Nanobody variants against a bacterial nucleoside 2-deoxyribosyltransferase

Target, nucleoside 2-deoxyribosyltransferase: MAEVIKAPEKVQWSNKKSIFLAGTIDNGQGIDWQSSVEQALSDLDITIFNPRRDDWDASWEQSIENPQFREQVEWELDHLDSSTLILMYFAPGSKSPVTLLEFGLHAVRDNLILVCEKGYWRRGNVEVVAARYGLPLYETLDHGLEIVREKLLVVNSDDKIAEPEKTDEENETDDNDGETQEA

Starting nanobody, numbered sequentially along the chain: QVQLQESGGGSVQAGGSLTLSCAASGYTISKYSFGWFRQAPGKENEGVAAIISRIGRTTYADSVKGRFTISRDNAKDTVYLRMNSLKPEDTAIYYCASSKRPARNPVDFDYWGQGTQVTVSS

The predicted pose of the binder on its target:
């Protein structure tokens, strides 16, 4: 069963794969998509890091000198840097400027699952950046979740990351550095 | 072709100190995450300390906080684990591991060393 850890709770070390839920947070105005993802992944033996918290105080000064704000931001950065996967969701009708910043920090990684629905405020920018960096862009949360499940289940077996049985694969890129002519 | 080789293990009395080294051949180590993990007989692999790539932020298991320090020396391509105030329960094989991406938990590390034994006598 999945374990949900919400900001700013301390992270314990684990032998489980994990996923960070990056994306639109709008207390009081939007659908709580994070809860829907938690439910959809609840059967997996993983850790879900959810930055959405009910005790966030919107009156806090948002500066490095406010320890509550700084604690939250550092928690988010730590889990963006340490989770097995990042699910990044841009909801229709949202601005999510912090999510755009996080997208720029992580767009070059191979562990980002990018969902950007039609109607997102800057969808065009997200599309162009995703294309430039070879990132698949999924248009619905349900589709992104299918991809998340595929990656967590396959990587969960360790036969992709550990020392694979090196018997059937000479498909390295070595054959393209050949001494041939390559123009 | 990245390679990790641990050294510095051995036997020590409780209360003593050891420093483990992990030589990281084939790396630009500032771009990698590194971790120290340990496995005691009959137990699962346990995270001890990690340096998460990019900003070099460190994290520790609660059981070693204040006693162990992970560090790296980019000029020597070496990662260290300084272990102070050692206890018999610190006895284990210690492994160095690395990942091209930010990582902390053992499942997220791509490359592993062979391990070095640390034995702490009471």
């Amino acid at each position: 069963m999945a374990e949900v850890i919400k900001a700013p709770e301390k992270v314990q070390w684990s032998n489980k794969k994990s996923i960070f839920l990056a994306g639109t947070i709008d207390n009081g105005q939007g659908i709580d998509w994070q809860s829907s993802v938690e439910q959809a992944l609840s059967d997996l033996d993983i850790t879900i890091f959810n930055p959405r918290r009910d005790d966030w105080d919107a009156s806090w000064e948002q500066s490095i000198e406010n320890p509550q704000f700084r604690e939250q931001v550092e928690w988010e950065l730590d889990h963006l840097d340490s989770s097995t996967l990042i699910l990044m969701y841009f909801a229709p009708g949202s601005k999510s400027p912090v999510t755009l910043l996080e997208f720029g920090l992580h767009a070059v990684r191979d562990n980002l699952i990018l969902v950007c629905e039609k109607g997102y405020w800057r969808r065009g920018n997200v599309e162009v950046v995703a294309a430039r960096y070879g990132l698949p862009l999924y248009e619905t949360l349900d589709h992104g979740l299918e991809i998340v499940r595929e990656k967590l289940l396959v990587v969960n077996s360790d036969d992709k990351i550990a020392e694979p049985e090196k018997t059937d694969e000479e498909n390295e890129t070595d054959d393209n550095d050949g001494e041939t002519q390559e123009a | 072709q990245v390679q990790l080789q641990e050294s510095g293990g051995g036997s020590v009395q409780a209360g003593g100190s050891l420093t483990l080294s992990c030589a990281a051949s084939g790396y630009t180590i500032s771009k990698y995450s590194f971790g120290w993990f340990r496995q005691a007989p009959g137990k699962e692999n346990e995270g001890v300390a990690a340096i998460i790539s990019r900003i070099g932020r460190t994290t520790y298991a609660d059981s070693v906080k204040g006693r162990f320090t992970i560090s790296r020396d980019n000029a020597k391509d070496t990662v260290y684990l300084r272990m102070n105030s050692l206890k018999p329960e610190d006895t284990a094989i210690y492994y160095c591991a690395s990942s091209k991406r930010p990582a902390r938990n053992p499942v997220d590390f791509d490359y592993w060393g062979q391990g070095t034994q640390v034995t702490v006598s009471s």

Nothing here was measured; all structures and outcomes were computed predictions.

The N105Q/P106S/D108A variant showed greatly reduced predicted binding to the target. In the starting binder's CDR3, N105 hydrogen-bonded to the backbone of target S14, P106 lay against target N15, and D108 hydrogen-bonded to target T84. The variant could not be placed reliably. Lengthening the amide and removing the carboxylate may have disrupted those bonds, but the mutations' effects could not be separated.

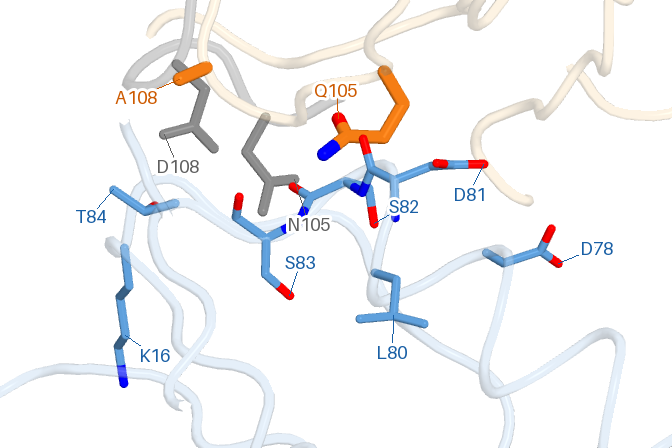
N105Q and D108A overlaid on the earlier pose near target K16, S83 and T84, with old side chains gray, new ones orange and target residues blue. In every panel, a dashed line is a polar contact in that particular model; only those that persist from model to model count as bonds in the text.

The binder with T59N/N105A/D110S was a far weaker predicted hit than the running best, still the starting design. Binder T59 had rested on target W13, while binder D110 had no persistent partner. No dependable pose emerged. Alanine cannot form the side-chain hydrogen bond of N105, and asparagine may have suited the tryptophan ring less well than threonine.

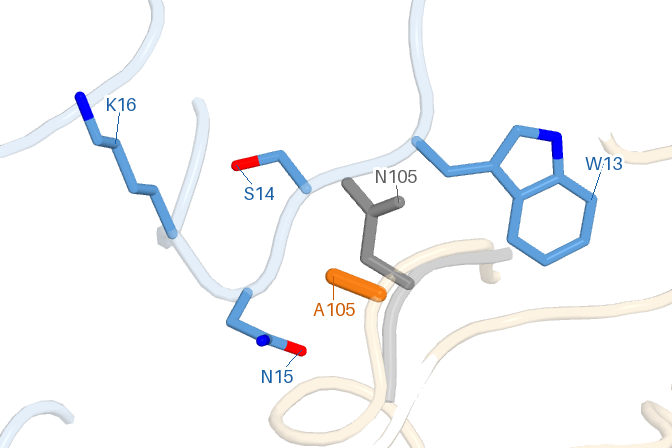
N105A overlaid on the earlier pose beside target W13, S14, N15 and K16.

Against the running best, the R104F/P106S variant lost heavily on predicted affinity. Binder R104 had lain along target V11 and W13 and hydrogen-bonded to the backbone of target Q12. A rigid phenyl ring may have fitted poorly where that flexible chain ran, although the new pose was uncertain and P106S could also have contributed.

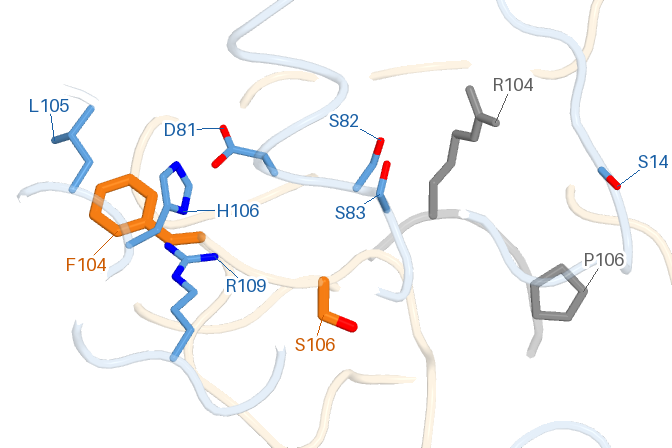
R104F and P106S overlaid on the earlier pose, with target S14, D81, S82 and R109.

The I52V/R104L/D110Y variant showed sharply reduced binding in the prediction. Binder I52 had only grazed target D81, so R104 was the most engaged residue replaced. Leucine is shorter and branched and may have lacked the reach needed there, but there was no trustworthy pose to confirm this.

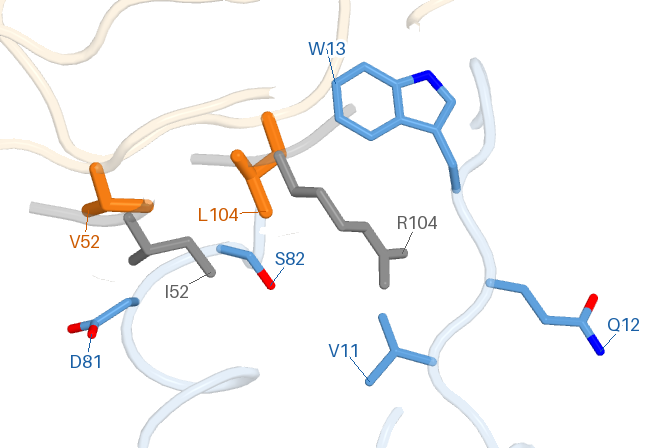
R104L and I52V with target V11, Q12, W13, D81 and S82.

The binder with I52L/R104S/F109Y was predicted to be a much weaker hit than the running best. Its placement was unresolved. Binder F109 had made no lasting contact, whereas serine at 104 removed most of the chain that had covered target V11 and W13, a plausible source of the loss.

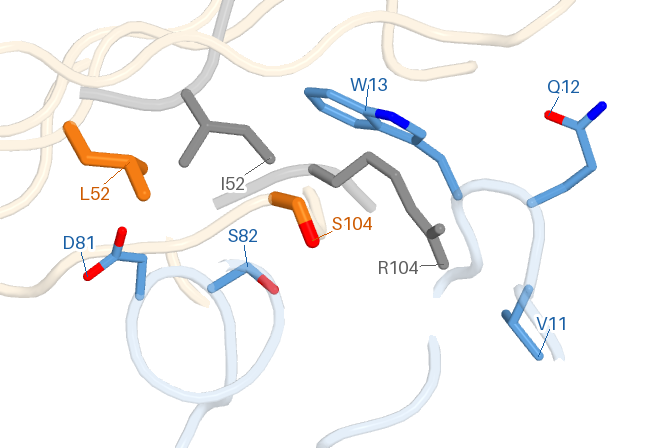
R104S and I52L with target V11, Q12, W13, D81 and S82.

Against the running best, the R54Y/P102I/A103M variant lost by a wide margin on computed affinity. Binder R54 had hydrogen-bonded to the backbone of target L105, P102 had sat against target D81 and R109, and A103 had brushed target D81. The variant found no convincing pose. Losing proline's rigidity while adding bulk beside it may have distorted CDR3.

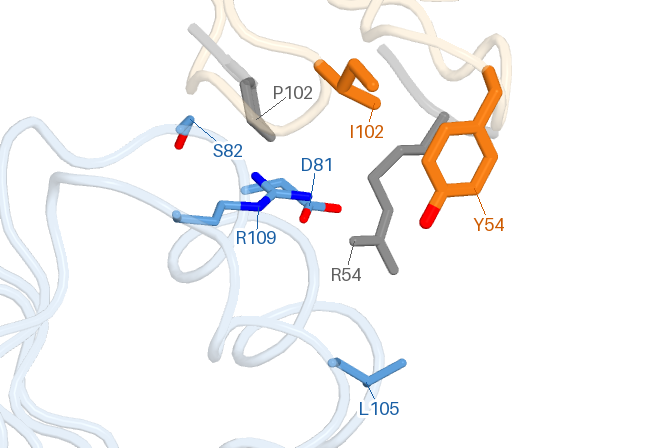
R54Y and P102I overlaid on the earlier pose near target D81, S82, L105 and R109.

The R54Y/T59V/R104M variant showed improved predicted binding and became the running best. Binder Y54 gave up the bond to target L105, but also removed a positive charge from beside target R109. V59 kept the contact with target W13, with a methyl in place of a hydroxyl. M104 lost the bond to target Q12, stayed against V11 and W13, and also reached target S82.

The pose shifted, letting binder R57 settle against target D78 and bond to its backbone, while binder R101 gained a salt bridge to target D110. Less charge repulsion and a more nonpolar surface against the tryptophan could both have helped, though no mutation was tested alone.

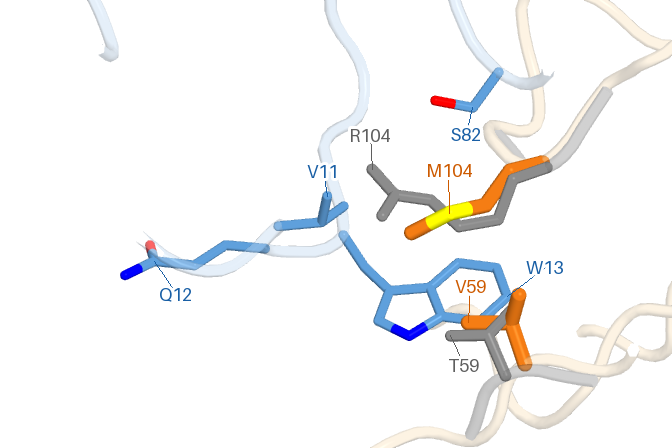
R104M and T59V with target V11, Q12, W13 and S82.

The binder with V59T/M104P/D108N was a far weaker predicted hit than the running best. It could not be positioned with confidence. Proline removed the long side chain that had met target V11, W13 and S82, and it constrains the backbone. Asparagine at 108 kept aspartate's shape without its charge, possibly weakening the hydrogen bond to target T84.

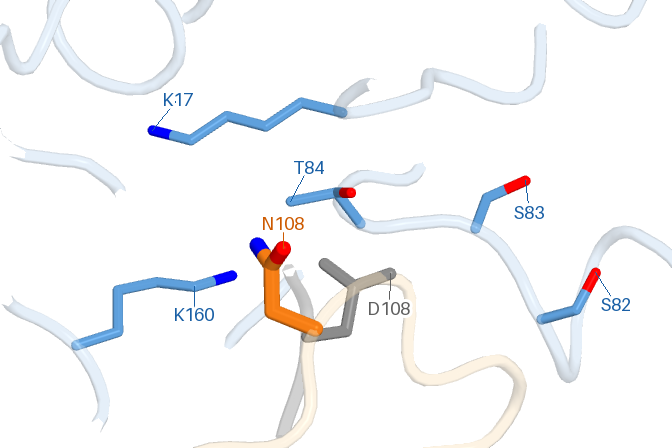
D108N overlaid on the earlier pose near target K17, S83, T84 and K160.

Against the running best, the R57H/R101T/N105H variant lost badly on predicted affinity. Binder R57 had formed salt bridges with target D78 and D81, and R101 had paired with target D110 and leaned on target N111. The new contacts were uncertain, but shorter, largely neutral residues would be unlikely to preserve those pairings. Histidine at 105 may also have fitted poorly against target S14.

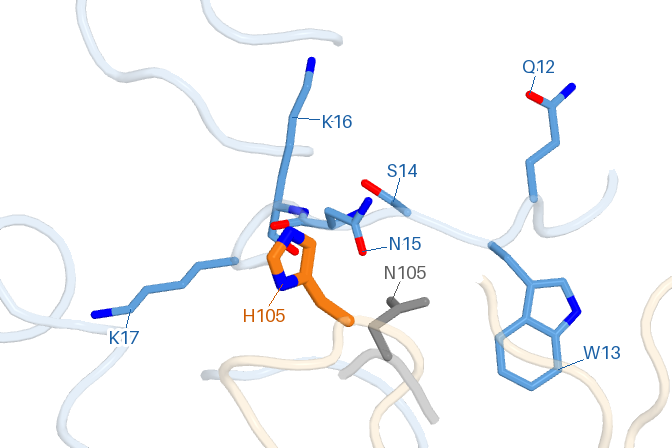
N105H overlaid on the earlier pose beside target Q12 through K17.

The V59T/K100R/M104I variant showed reduced predicted binding. Binder T59 still touched target W13, and neither residue at 100 held a steady contact. I104 kept target W13 and S82 but lost V11. As the pose moved, binder F37 left target W13, R57 lost its bond to the backbone of target D78, and R101 lost its salt bridge to target D110. Branching at 104 or the restored hydroxyl at 59 may have unsettled the fit.

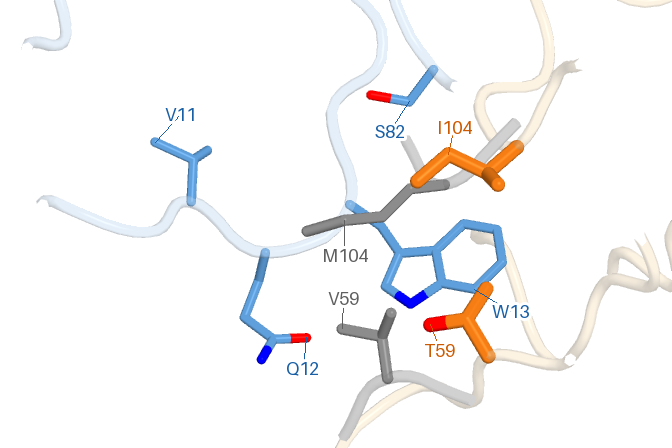
M104I and V59T with target V11, Q12, W13 and S82.

The binder with V59T/N105S/D110G was modelled as a much weaker hit than the running best. No reliable arrangement was found. Serine may have been too short to reach the backbone of target S14 as N105 had, while glycine at binder position 110 could have loosened the loop. Threonine also returned a polar group to the position facing target W13.

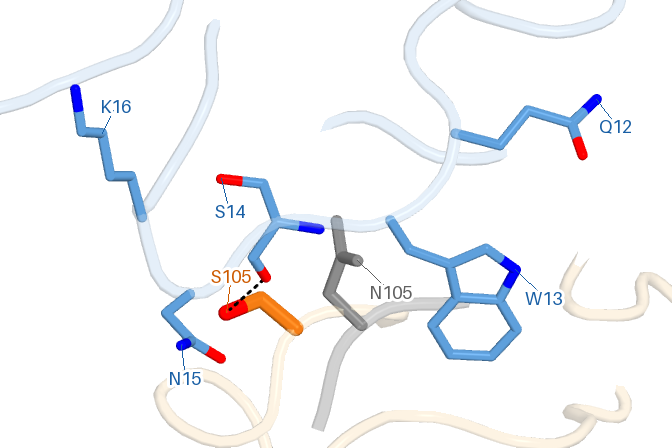
N105S with target Q12 through K16.

Against the running best, the V59T/D108N/F109S variant lost heavily on computed affinity. It altered the binder residues facing target W13 and T84, and its pose was unclear. Binder F109 had no regular target partner, but its ring may have supported CDR3 from within.

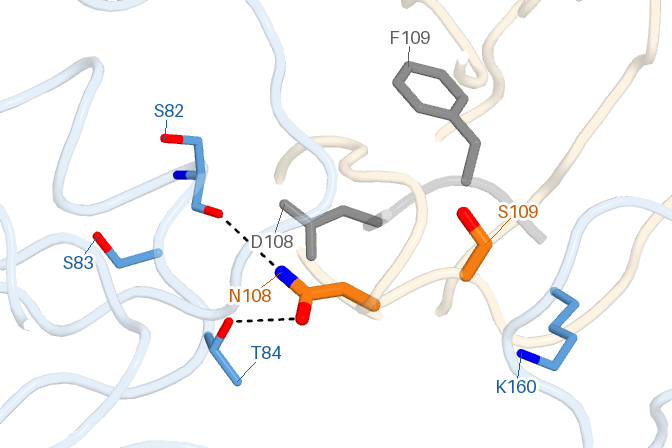
D108N and F109S with target S82, S83, T84 and K160.

The I52V/P102V/F109Y variant showed greatly reduced predicted binding. Binder P102 had fitted against target D81 and R109, with I52 just touching D81. Without a dependable pose the cause remained open, although this loss, like that of the variant carrying P102I, was consistent with proline holding the loop in shape.

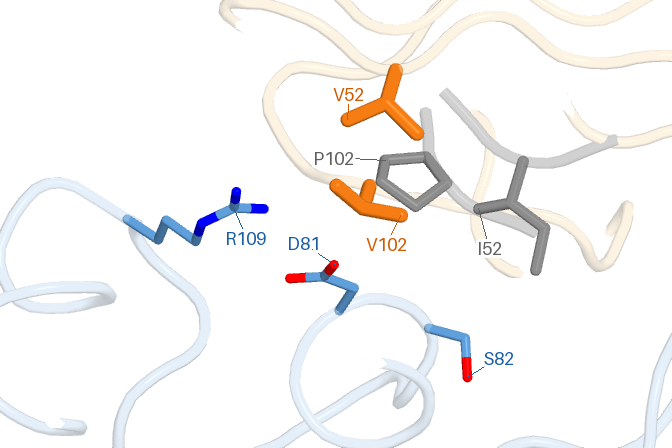
P102V and I52V with target D81, S82 and R109.

The binder with S53V/S99V was a stronger predicted hit than the running best and replaced it. Neither position made sustained target contact before or after, so direct contacts did not explain the gain. In the shifted pose, binder A103 formed a backbone-to-backbone hydrogen bond with target D81, V107 met target N15, and binder Y111 met target K166, while binder F37 left target W13. Valine favors an extended backbone and may have steadied the loops.

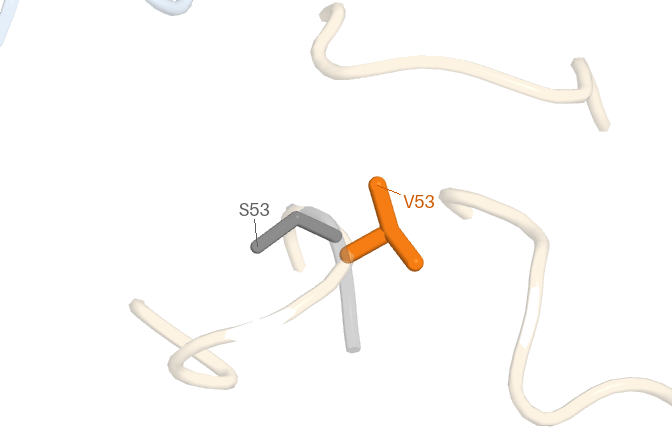
S53V with the old binder overlaid on the new pose and no target residue near enough to draw.

Against the running best, the I55T/G56D/P106A variant won on predicted affinity and was kept. Binder positions 55 and 56 had no stable target contact in either form. P106 had lightly touched target S14 and N15, and A106 held no contact. The pose moved, parting binder M104 from target V11 and binder Y111 from target K166. These contacts did not account for the improvement, which may have come from a change in loop shape.

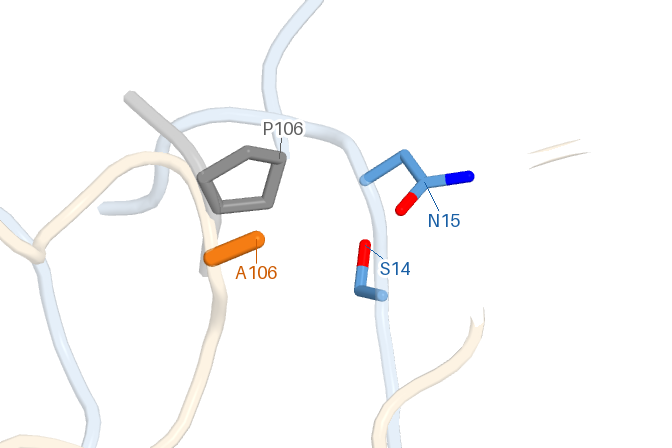
P106A with target S14 and N15.

The best design overall carried S53V/R54Y/I55T/G56D/T59V/S99V/R104M/P106A. It had a confidently modelled interface and was predicted to bind far better than the starting nanobody.

Final sequence: QVQLQESGGGSVQAGGSLTLSCAASGYTISKYSFGWFRQAPGKENEGVAAIIVYTDRTVYADSVKGRFTISRDNAKDTVYLRMNSLKPEDTAIYYCASVKRPAMNAVDFDYWGQGTQVTVSS

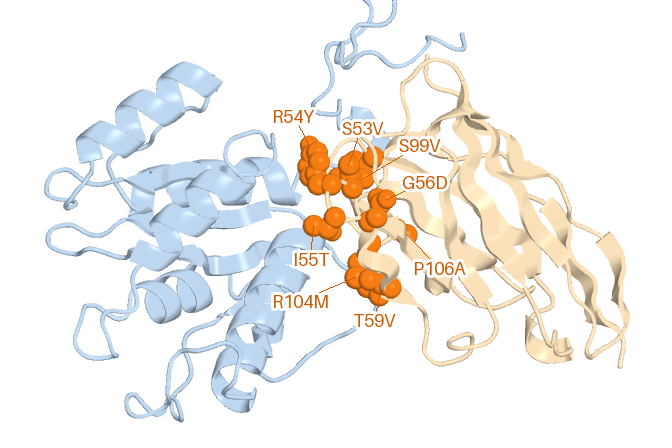
The whole final complex, with the target pale blue, the binder pale orange and side chains that differ from the start as orange spheres.

The predictions favored a binder that met target W13 with nonpolar side chains: valine at 59 and a flexible, unbranched methionine at 104, which also reached target S82. The target's acidic helix suited arginine at 57, paired with D78 and D81, while binder I52, P102 and the A103 backbone gathered around D81. Short polar side chains served the target's loops, with binder N105 bonding to S14, D108 to T84 and framework E44 to N15. Binder K100 paired with target D174, R101 lay against target N111, and V107 against target K17. Gains also came with mutations outside the main contacts, namely the valines at 53 and 99 together, and T55, D56 and A106 as a group.

The predictions disfavored variants that put aromatic, branched, small or proline residues at binder position 104, returned a polar residue to 59, or replaced I52, R57, R101, P102, N105 or D108. Variants altering binder F109 or D110 also fared poorly, although neither residue held the target. Because every variant combined mutations, these preferences were inferred from groups and not established for any single position.